# A nanobody against a glutaredoxin domain

The binder covers a patch of a eukaryotic glutaredoxin domain-containing protein where loops meet the start of a helix, with exposed tyrosines and a proline bordered by charged side chains. Every structure and binding effect described here comes from computation, not from measurement.

Target sequence: MASGSQGINISEMIDNLINNNKVMVFSKSYCPYCLNAKDLLDELNIPFRTIELDQDPLGYLIQDTLSKMTGQWTVPNIFINGRSIGGCDDLNILHTKGQLEEILAE

Starting nanobody: QVQLQESGGGLEQPGGSLRLSCATSGVTGSNYALGWYRQAPGKQRELVATFIGPGRIKYADFVEGRFTISRDNAKNTVYLQMNGLRPEDTAVYYCHAFVGTDTGKRQEDYWGQGTQVTVSS

Predicted structure:
Amino acid sequence: MASGSQGINISEMIDNLINNNKVMVFSKSYCPYCLNAKDLLDELNIPFRTIELDQDPLGYLIQDTLSKMTGQWTVPNIFINGRSIGGCDDLNILHTKGQLEEILAE
Amino acid sequence: QVQLQESGGGLEQPGGSLRLSCATSGVTGSNYALGWYRQAPGKQRELVATFIGPGRIKYADFVEGRFTISRDNAKNTVYLQMNGLRPEDTAVYYCHAFVGTDTGKRQEDYWGQGTQVTVSS
């Protein structure tokens, strides 16, 4: 019998978060870019889920795993409909180009 | 290069006051956080109060209006006025700065050495 892994699987936890939430924002509570991204989503009345990595005991492991999955260490790290969008600048670009509504409708 | 130097910690009685200071250097631009965290023995470091860019201040819920963050830009100093101190406020208080950009891989957190605040029971 092959031995199985036991304990917390960070990749699986991240996958559950991004697939169970239309908009998922990995954030730090003091990050100005994170707040700007959340402010934009709030202004547009777009619901989102967030985890504040600086306040989560697993925050570093989550951030490290996200970096391996996406190539992005920085926050905010944003997913919409399971799709990696990038950070605050990327979100603003999608909004400015009128493409954000299309991604949300997918 | 960011440098942060705290002072002003000490021993106080419940209900007392302390003023913490953090001399800063190398924190420039408009996209930053600058403020205070604390860490009690055996606990995770937690936010107390911070400036977030030019127009926003965030306080932790446990502050309950007892602490006030302020700054003197001419002296490059950020302050934490702590009133109504309680034994549960006992911790090492750290000055914290966050700087960097949204793009690329350049975001950095900087921490001071910490200053001990002890509130007797």
């Amino acid at each position: 019998m092959a031995s199985g892994s036991q304990g917390i699987n960070i990749s699986e936890m991240i996958d559950n978060l991004i697939n169970n939430n239309k908009v998922m924002v990995f954030s730090k509570s003091y990050c100005p870019y994170c707040l700007n991204a959340k402010d934009l989503l709030d202004e547009l009345n777009i619901p989102f889920r967030t985890i504040e990595l600086d306040q989560d005991p697993l925050g570093y492991l989550i951030q490290d795993t996200l970096s391996k999955m996406t190539g992005q260490w920085t926050v905010p790290n944003i997913f919409i409909n399971g799709r990696s969008i990038g950070g605050c600048d990327d979100l603003n670009i999608l909004h400015t180009k009128g493409q954000l509504e299309e991604i949300l409708a997918e | 290069q960011v440098q942060l130097q705290e002072s002003g910690g000490g021993l106080e009685q419940p209900g007392g006051s302390l003023r913490l200071s953090c001399a800063t250097s190398g924190v420039t631009g408009s996209n930053y956080a600058l403020g205070w965290y604390r860490q009690a023995p055996g606990k995770q470091r937690e936010l107390v109060a911070t400036f977030i860019g030019p127009g926003r201040i965030k306080y932790a819920d446990f502050v309950e209006g007892r602490f006030t963050i302020s700054r003197d830009n001419a002296k490059n100093t950020v302050y934490l006025q702590m009133n109504g101190l309680r034994p549960e406020d006992t911790a090492v208080y750290y000055c914290h700065a966050f700087v960097g950009t949204d793009t690329g891989k350049r975001q950095e957190d900087y921490w001071g050495q910490g200053t001990q605040v002890t509130v007797s029971s």

Residues are numbered sequentially along each chain, not by an antibody scheme. The target's Y30 lies in a loop, and its P32, Y33, L35 and D39 follow along the helix. Each design alters the current lead, which at first is the starting nanobody.

## Around the target's Y30 and Y33

What does I52F + Q107R do? Predicted affinity decreases. In the current lead, I52 of CDR2 rests against target Y30, P32 and L35, while Q107 of CDR3 touches target T74 and hydrogen-bonds to the V75 backbone. The larger side chains may fit poorly, but the new complex is too uncertain to show their contacts.

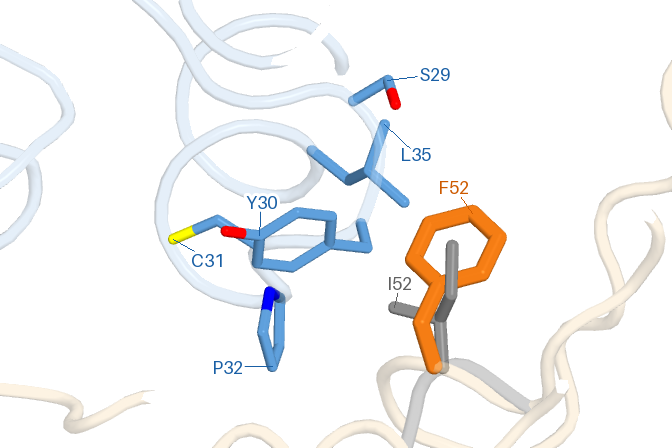
I52F overlaid on the earlier pose near target Y30, P32 and L35, with the old side chain gray, the new one orange and target residues blue. Throughout, dashed lines are the polar contacts of just the one model drawn; some don't hold up in repeat predictions, and the text doesn't count them.

How does T50A + T101V fare? Predicted binding is essentially unchanged, and the current lead stays. Binder T50 only grazes target Y30, and alanine loses that touch. In CDR3, valine brushes target Y33 and T74 as lightly as threonine does. Contacts gained elsewhere, including a salt bridge from binder K58 to target D39, may offset others that are lost.

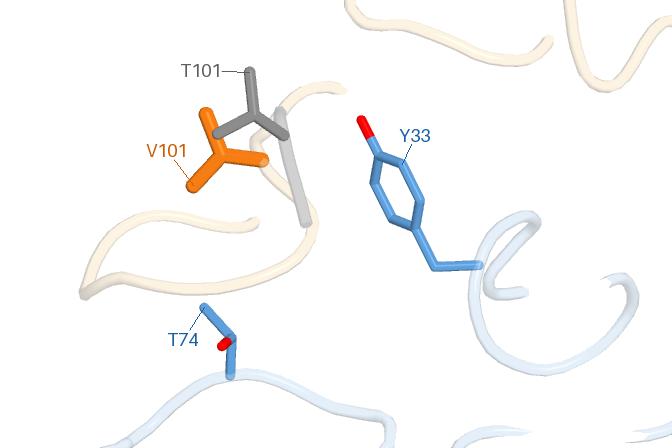
T101V beside target Y33 and T74.

What follows from H96R + D102Y in CDR3? The design is predicted to bind far worse. Binder H96 lies against target Y30, while D102 contacts target Y33 and G87 to D89, with hydrogen bonds to the C88 and D89 backbone. Either bulkier residue could disrupt the fit, but no reliable arrangement emerges to tell which.

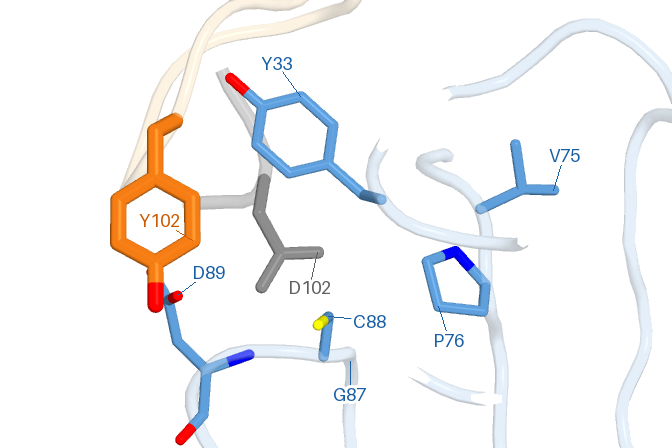
D102Y overlaid on the earlier pose near target Y33, G87, C88 and D89.

And A33S + D102V? The predicted gain is large, and this design becomes the current lead. In CDR1, serine keeps alanine's contact with target Y30 and adds a hydrogen bond to its backbone. Valine gives up the aspartate's hydrogen bonds and just brushes target Y33, but removes a negative charge near target D89. Binder F98, T101 and Q107 gain contacts with target Y33. The new bond, relief of repulsion and a resettled CDR3 could all contribute, so neither replacement gets sole credit.

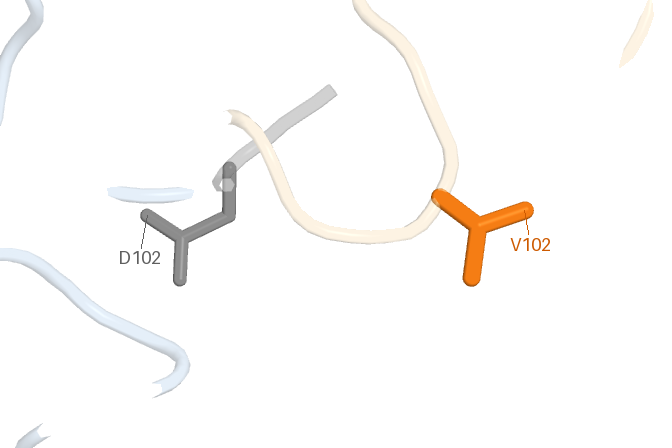
D102V, with the old binder overlaid on the new pose and no target residue close enough to draw.

## CDR3 and neighbouring CDR1

What is the effect of K105S + R106K? The design is expected to be a weaker binder. In CDR3, K105 forms a salt bridge with target D90, whereas serine touches target W73 instead. Binder R106 skims target Y33, and lysine has no lasting contact. Losing the charge pair at this acidic edge is a plausible cause.

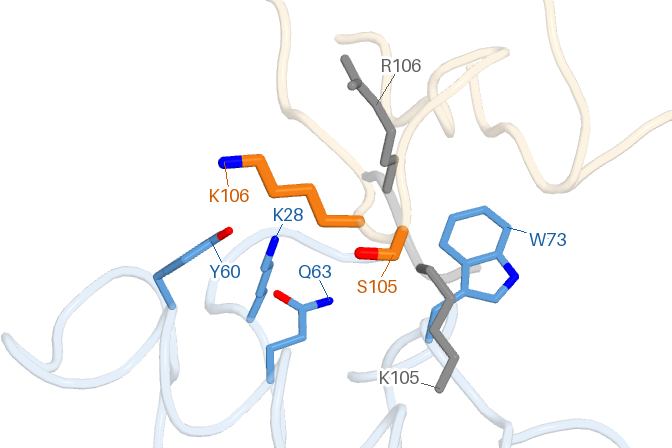
K105S + R106K, with the old binder overlaid on the new pose, near target K28, Y60, Q63 and W73.

What happens with Y32M + F98R? Predicted affinity decreases sharply, and the model cannot place the binder with confidence. Y32 of CDR1 has only a glancing contact with target P32, but F98 of CDR3 lies against target Y30, C31, P32 and Y33. Putting a charge into that largely nonpolar site is the likelier problem.

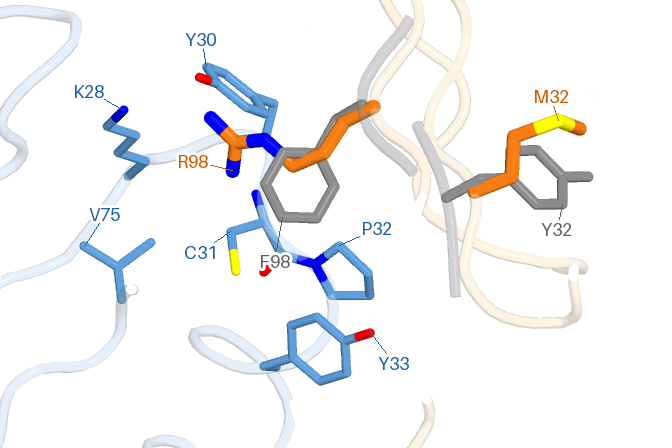
Y32M + F98R overlaid on the earlier pose near target Y30, C31, P32 and Y33.

## CDR2 along the helix, and the CDR3 tip

Does R56Y + K58T alter the prediction? Predicted affinity stays about level, so the current lead is kept. Binder R56 touches target L35, hydrogen-bonds to N36 and forms a salt bridge with D39, while tyrosine merely grazes D39. Threonine loses the contact of binder K58 with target S29. These exposed interactions may be worth little, since water competes for polar groups.

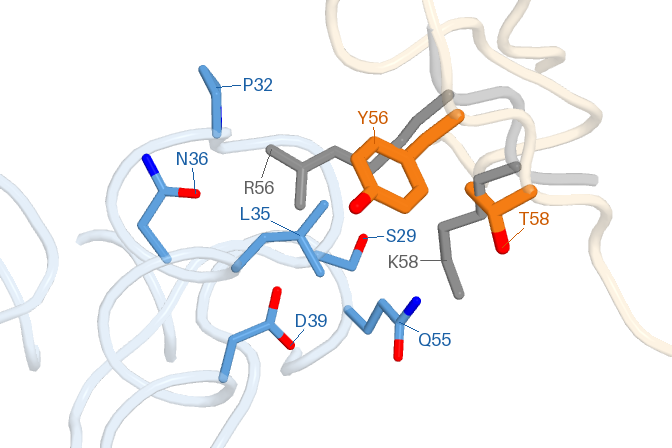
R56Y + K58T near target S29, L35, N36 and D39.

How about I52W + K58T? The design is predicted to bind much more weakly. Tryptophan reaches the same target Y30, P32 and L35 as isoleucine, and threonine again leaves target S29. Binder S33 loses its packing on target Y30, and hydrogen bonds from binder R56 and G100 disappear. Because K58T also occurs in a neutral design, suspicion falls on the bulky ring displacing its neighbours.

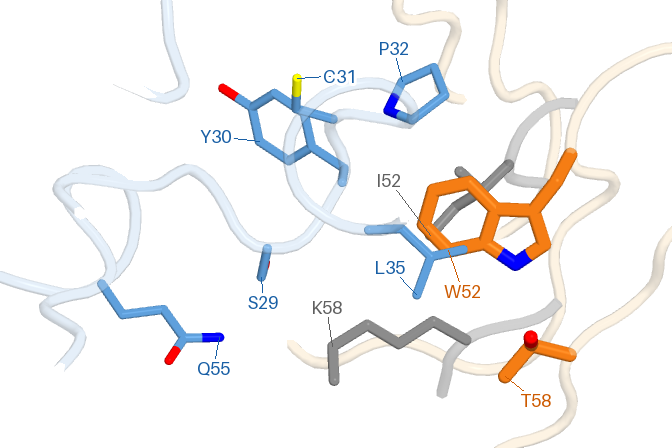
I52W + K58T near target S29, Y30, P32 and L35.

What does I52V + R56Y give? The result is a predicted loss. Valine still meets target Y30, P32 and L35. Tyrosine keeps arginine's contact with target L35 but not its bonds to N36 and D39. R56Y is tolerated alongside K58T, so the shorter valine may fill the site less snugly, though it is not tested alone.

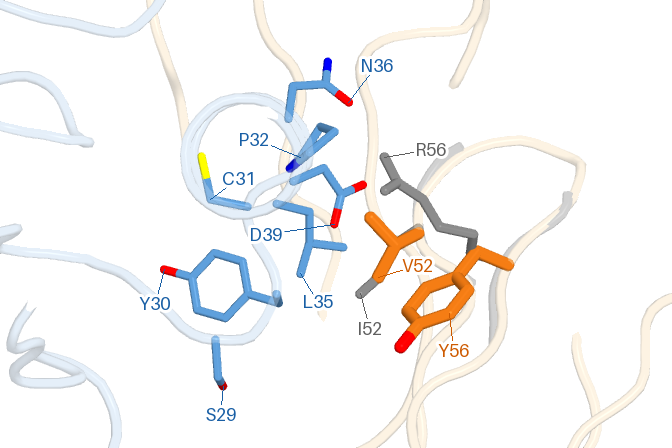
I52V + R56Y near target Y30, P32, L35, N36 and D39.

Where does K58N + G104Y lead? Predicted affinity decreases greatly. Asparagine drops the contact of binder K58 with target S29. In CDR3, G104 skims target Y33 and T74, while tyrosine finds no stable partner. Such small contact changes do not explain the result, although the loop may need glycine's backbone freedom.

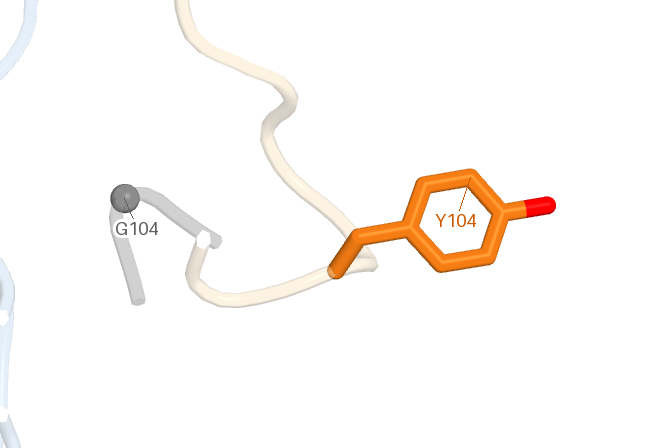
G104Y, with the old binder overlaid on the new pose and no target residue close enough to draw.

## The CDR loops between the target's tyrosines and charged rim

What comes of G100R + D109T in CDR3? The design is predicted to bind worse. Arginine trades glycine's backbone hydrogen bond to target Y33 for packing on that residue and a salt bridge with target D89. Threonine still touches target Y30 but lacks aspartate's hydrogen bond to it. The binder shifts, and its S33 loses hold of target Y30, so the new charge pair apparently fails to repay the disruption.

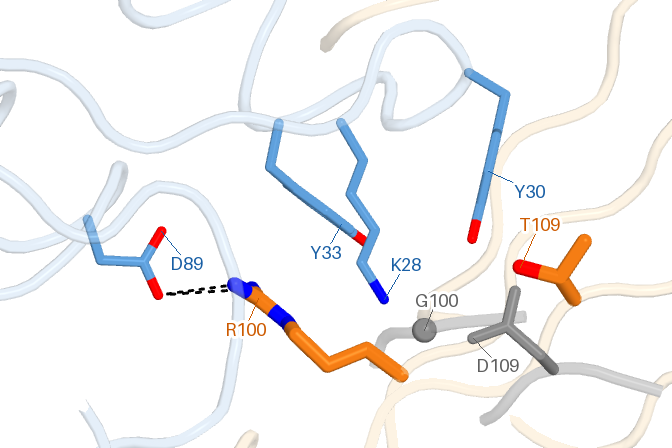
G100R + D109T near target K28, Y30, Y33 and D89.

How does T103K + Q107W compare? It brings a large predicted loss, with no trustworthy model of the complex. Binder T103 lightly touches target Y33 and D89. Binder Q107 lies against target Y33 and T74 and hydrogen-bonds to the V75 backbone. As with arginine earlier, a larger side chain may not reproduce glutamine's fit, though both trials include another replacement.

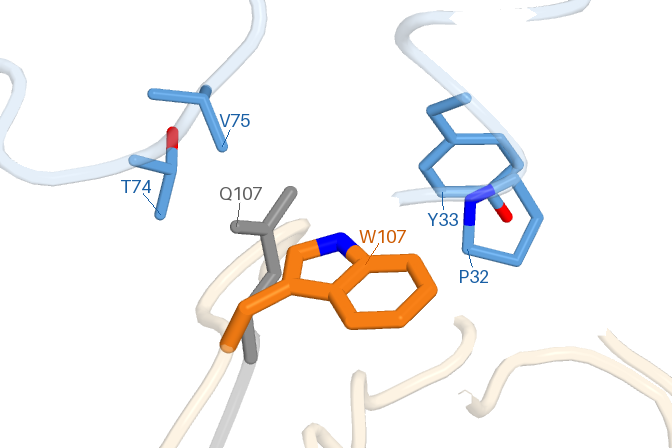
Q107W near target P32, Y33, T74 and V75.

What does G53N + T101D change? This design is predicted to bind more tightly and becomes the current lead. Position 53 in CDR2 has no lasting target contact before or after. In CDR3, aspartate keeps threonine's backbone hydrogen bond to target Y33, and framework Q44 newly touches target P57. The contacts at the replaced positions do not explain the gain, which may come from loop shape.

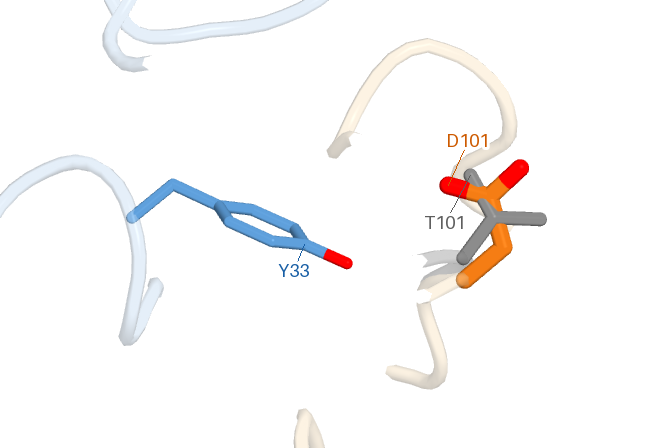
T101D beside target Y33.

What about I52G + R56K? The design is expected to be a far weaker binder. Glycine loses isoleucine's contacts with target Y30, P32 and L35. Lysine, though still positive, keeps neither arginine's contact with target L35 nor its salt bridge to D39. Removing the nonpolar side chain probably leaves CDR2 without an anchor.

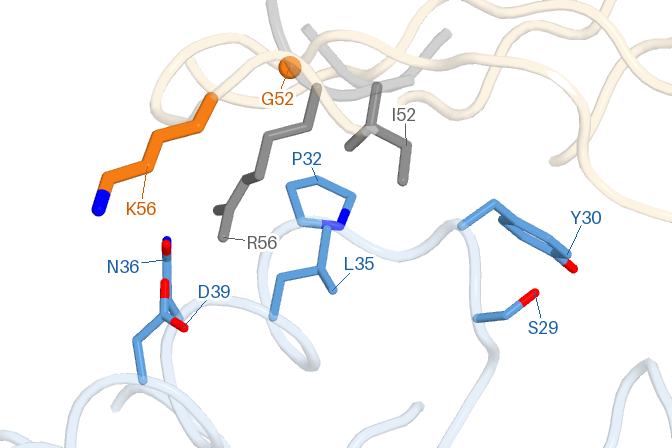
I52G + R56K near target Y30, P32, L35 and D39.

How does the complex respond to N31I + G100E? Predicted affinity decreases steeply. In CDR1, isoleucine loses asparagine's contact with target Y33. Binder G100 now only grazes that tyrosine, and glutamate hydrogen-bonds to it. However, binder S33 loses its packing on target Y30, and framework Y37 and Q44 let go of target D54 and P57. As with arginine, a long side chain at position 100 may unsettle the wider interface.

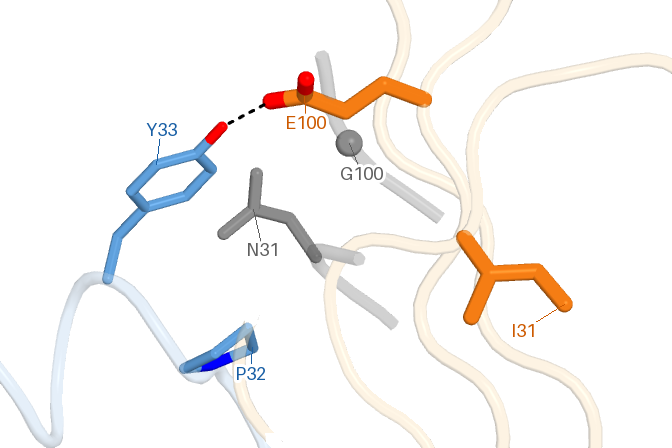
N31I + G100E near target P32 and Y33.

What results from R56G + D109P? The design is predicted to bind far worse, and its placement is uncertain. Glycine removes the binder side chain that meets target L35 and D39. Proline removes the carboxylate that pairs with target K28 and hydrogen-bonds to Y30, and it may also distort CDR3. Since R56 can be exchanged in a neutral design, D109P is the stronger suspect.

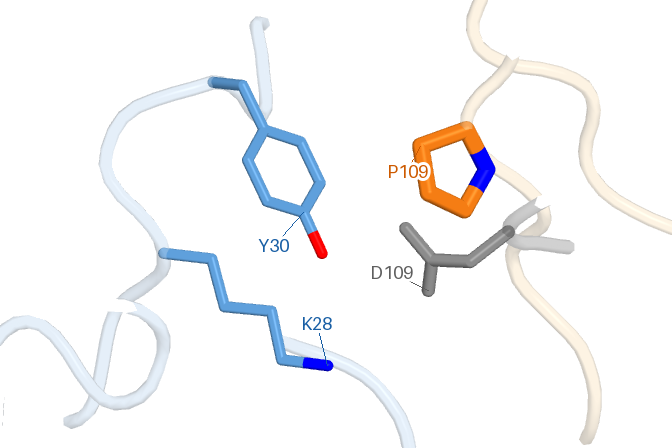
D109P near target K28 and Y30.

## The whole interface

The best design carries A33S + G53N + T101D + D102V. It is predicted to bind far better than the starting nanobody, and its interface is modelled with confidence.

Final nanobody: QVQLQESGGGLEQPGGSLRLSCATSGVTGSNYSLGWYRQAPGKQRELVATFINPGRIKYADFVEGRFTISRDNAKNTVYLQMNGLRPEDTAVYYCHAFVGDVTGKRQEDYWGQGTQVTVSS

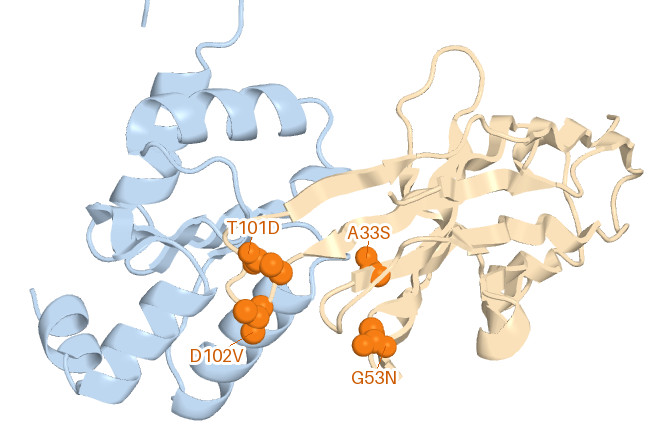
The final complex, with the target pale blue, the binder pale orange and side chains that differ from the start as orange spheres.

The predictions favor a close fit around the target's Y30 to Y33. Binder F98 supplies an aromatic ring across that stretch, and I52 a medium-sized nonpolar side chain against target Y30, P32 and L35. Designs with larger or smaller residues at 52 all fare worse. Binder Y37, T50 and H96 also surround target Y30, and the small, polar S33 bonds to its backbone. Binder N31, D101 and Q107 meet target Y33, with the glutamine also bonding to the V75 backbone.

At the rim, the predictions favor complementary charges: binder D109 by target K28, K105 by target D89 or D90, and valine rather than aspartate at binder 102. The salt bridge from binder R56 to target D39 appears more dispensable. Since replacements come in pairs, these preferences remain inferences, but they argue against arginine at binder 96 or 98, bulk at 100, 104 or 107, proline at 109, and any added contact that disturbs the grip on target Y30.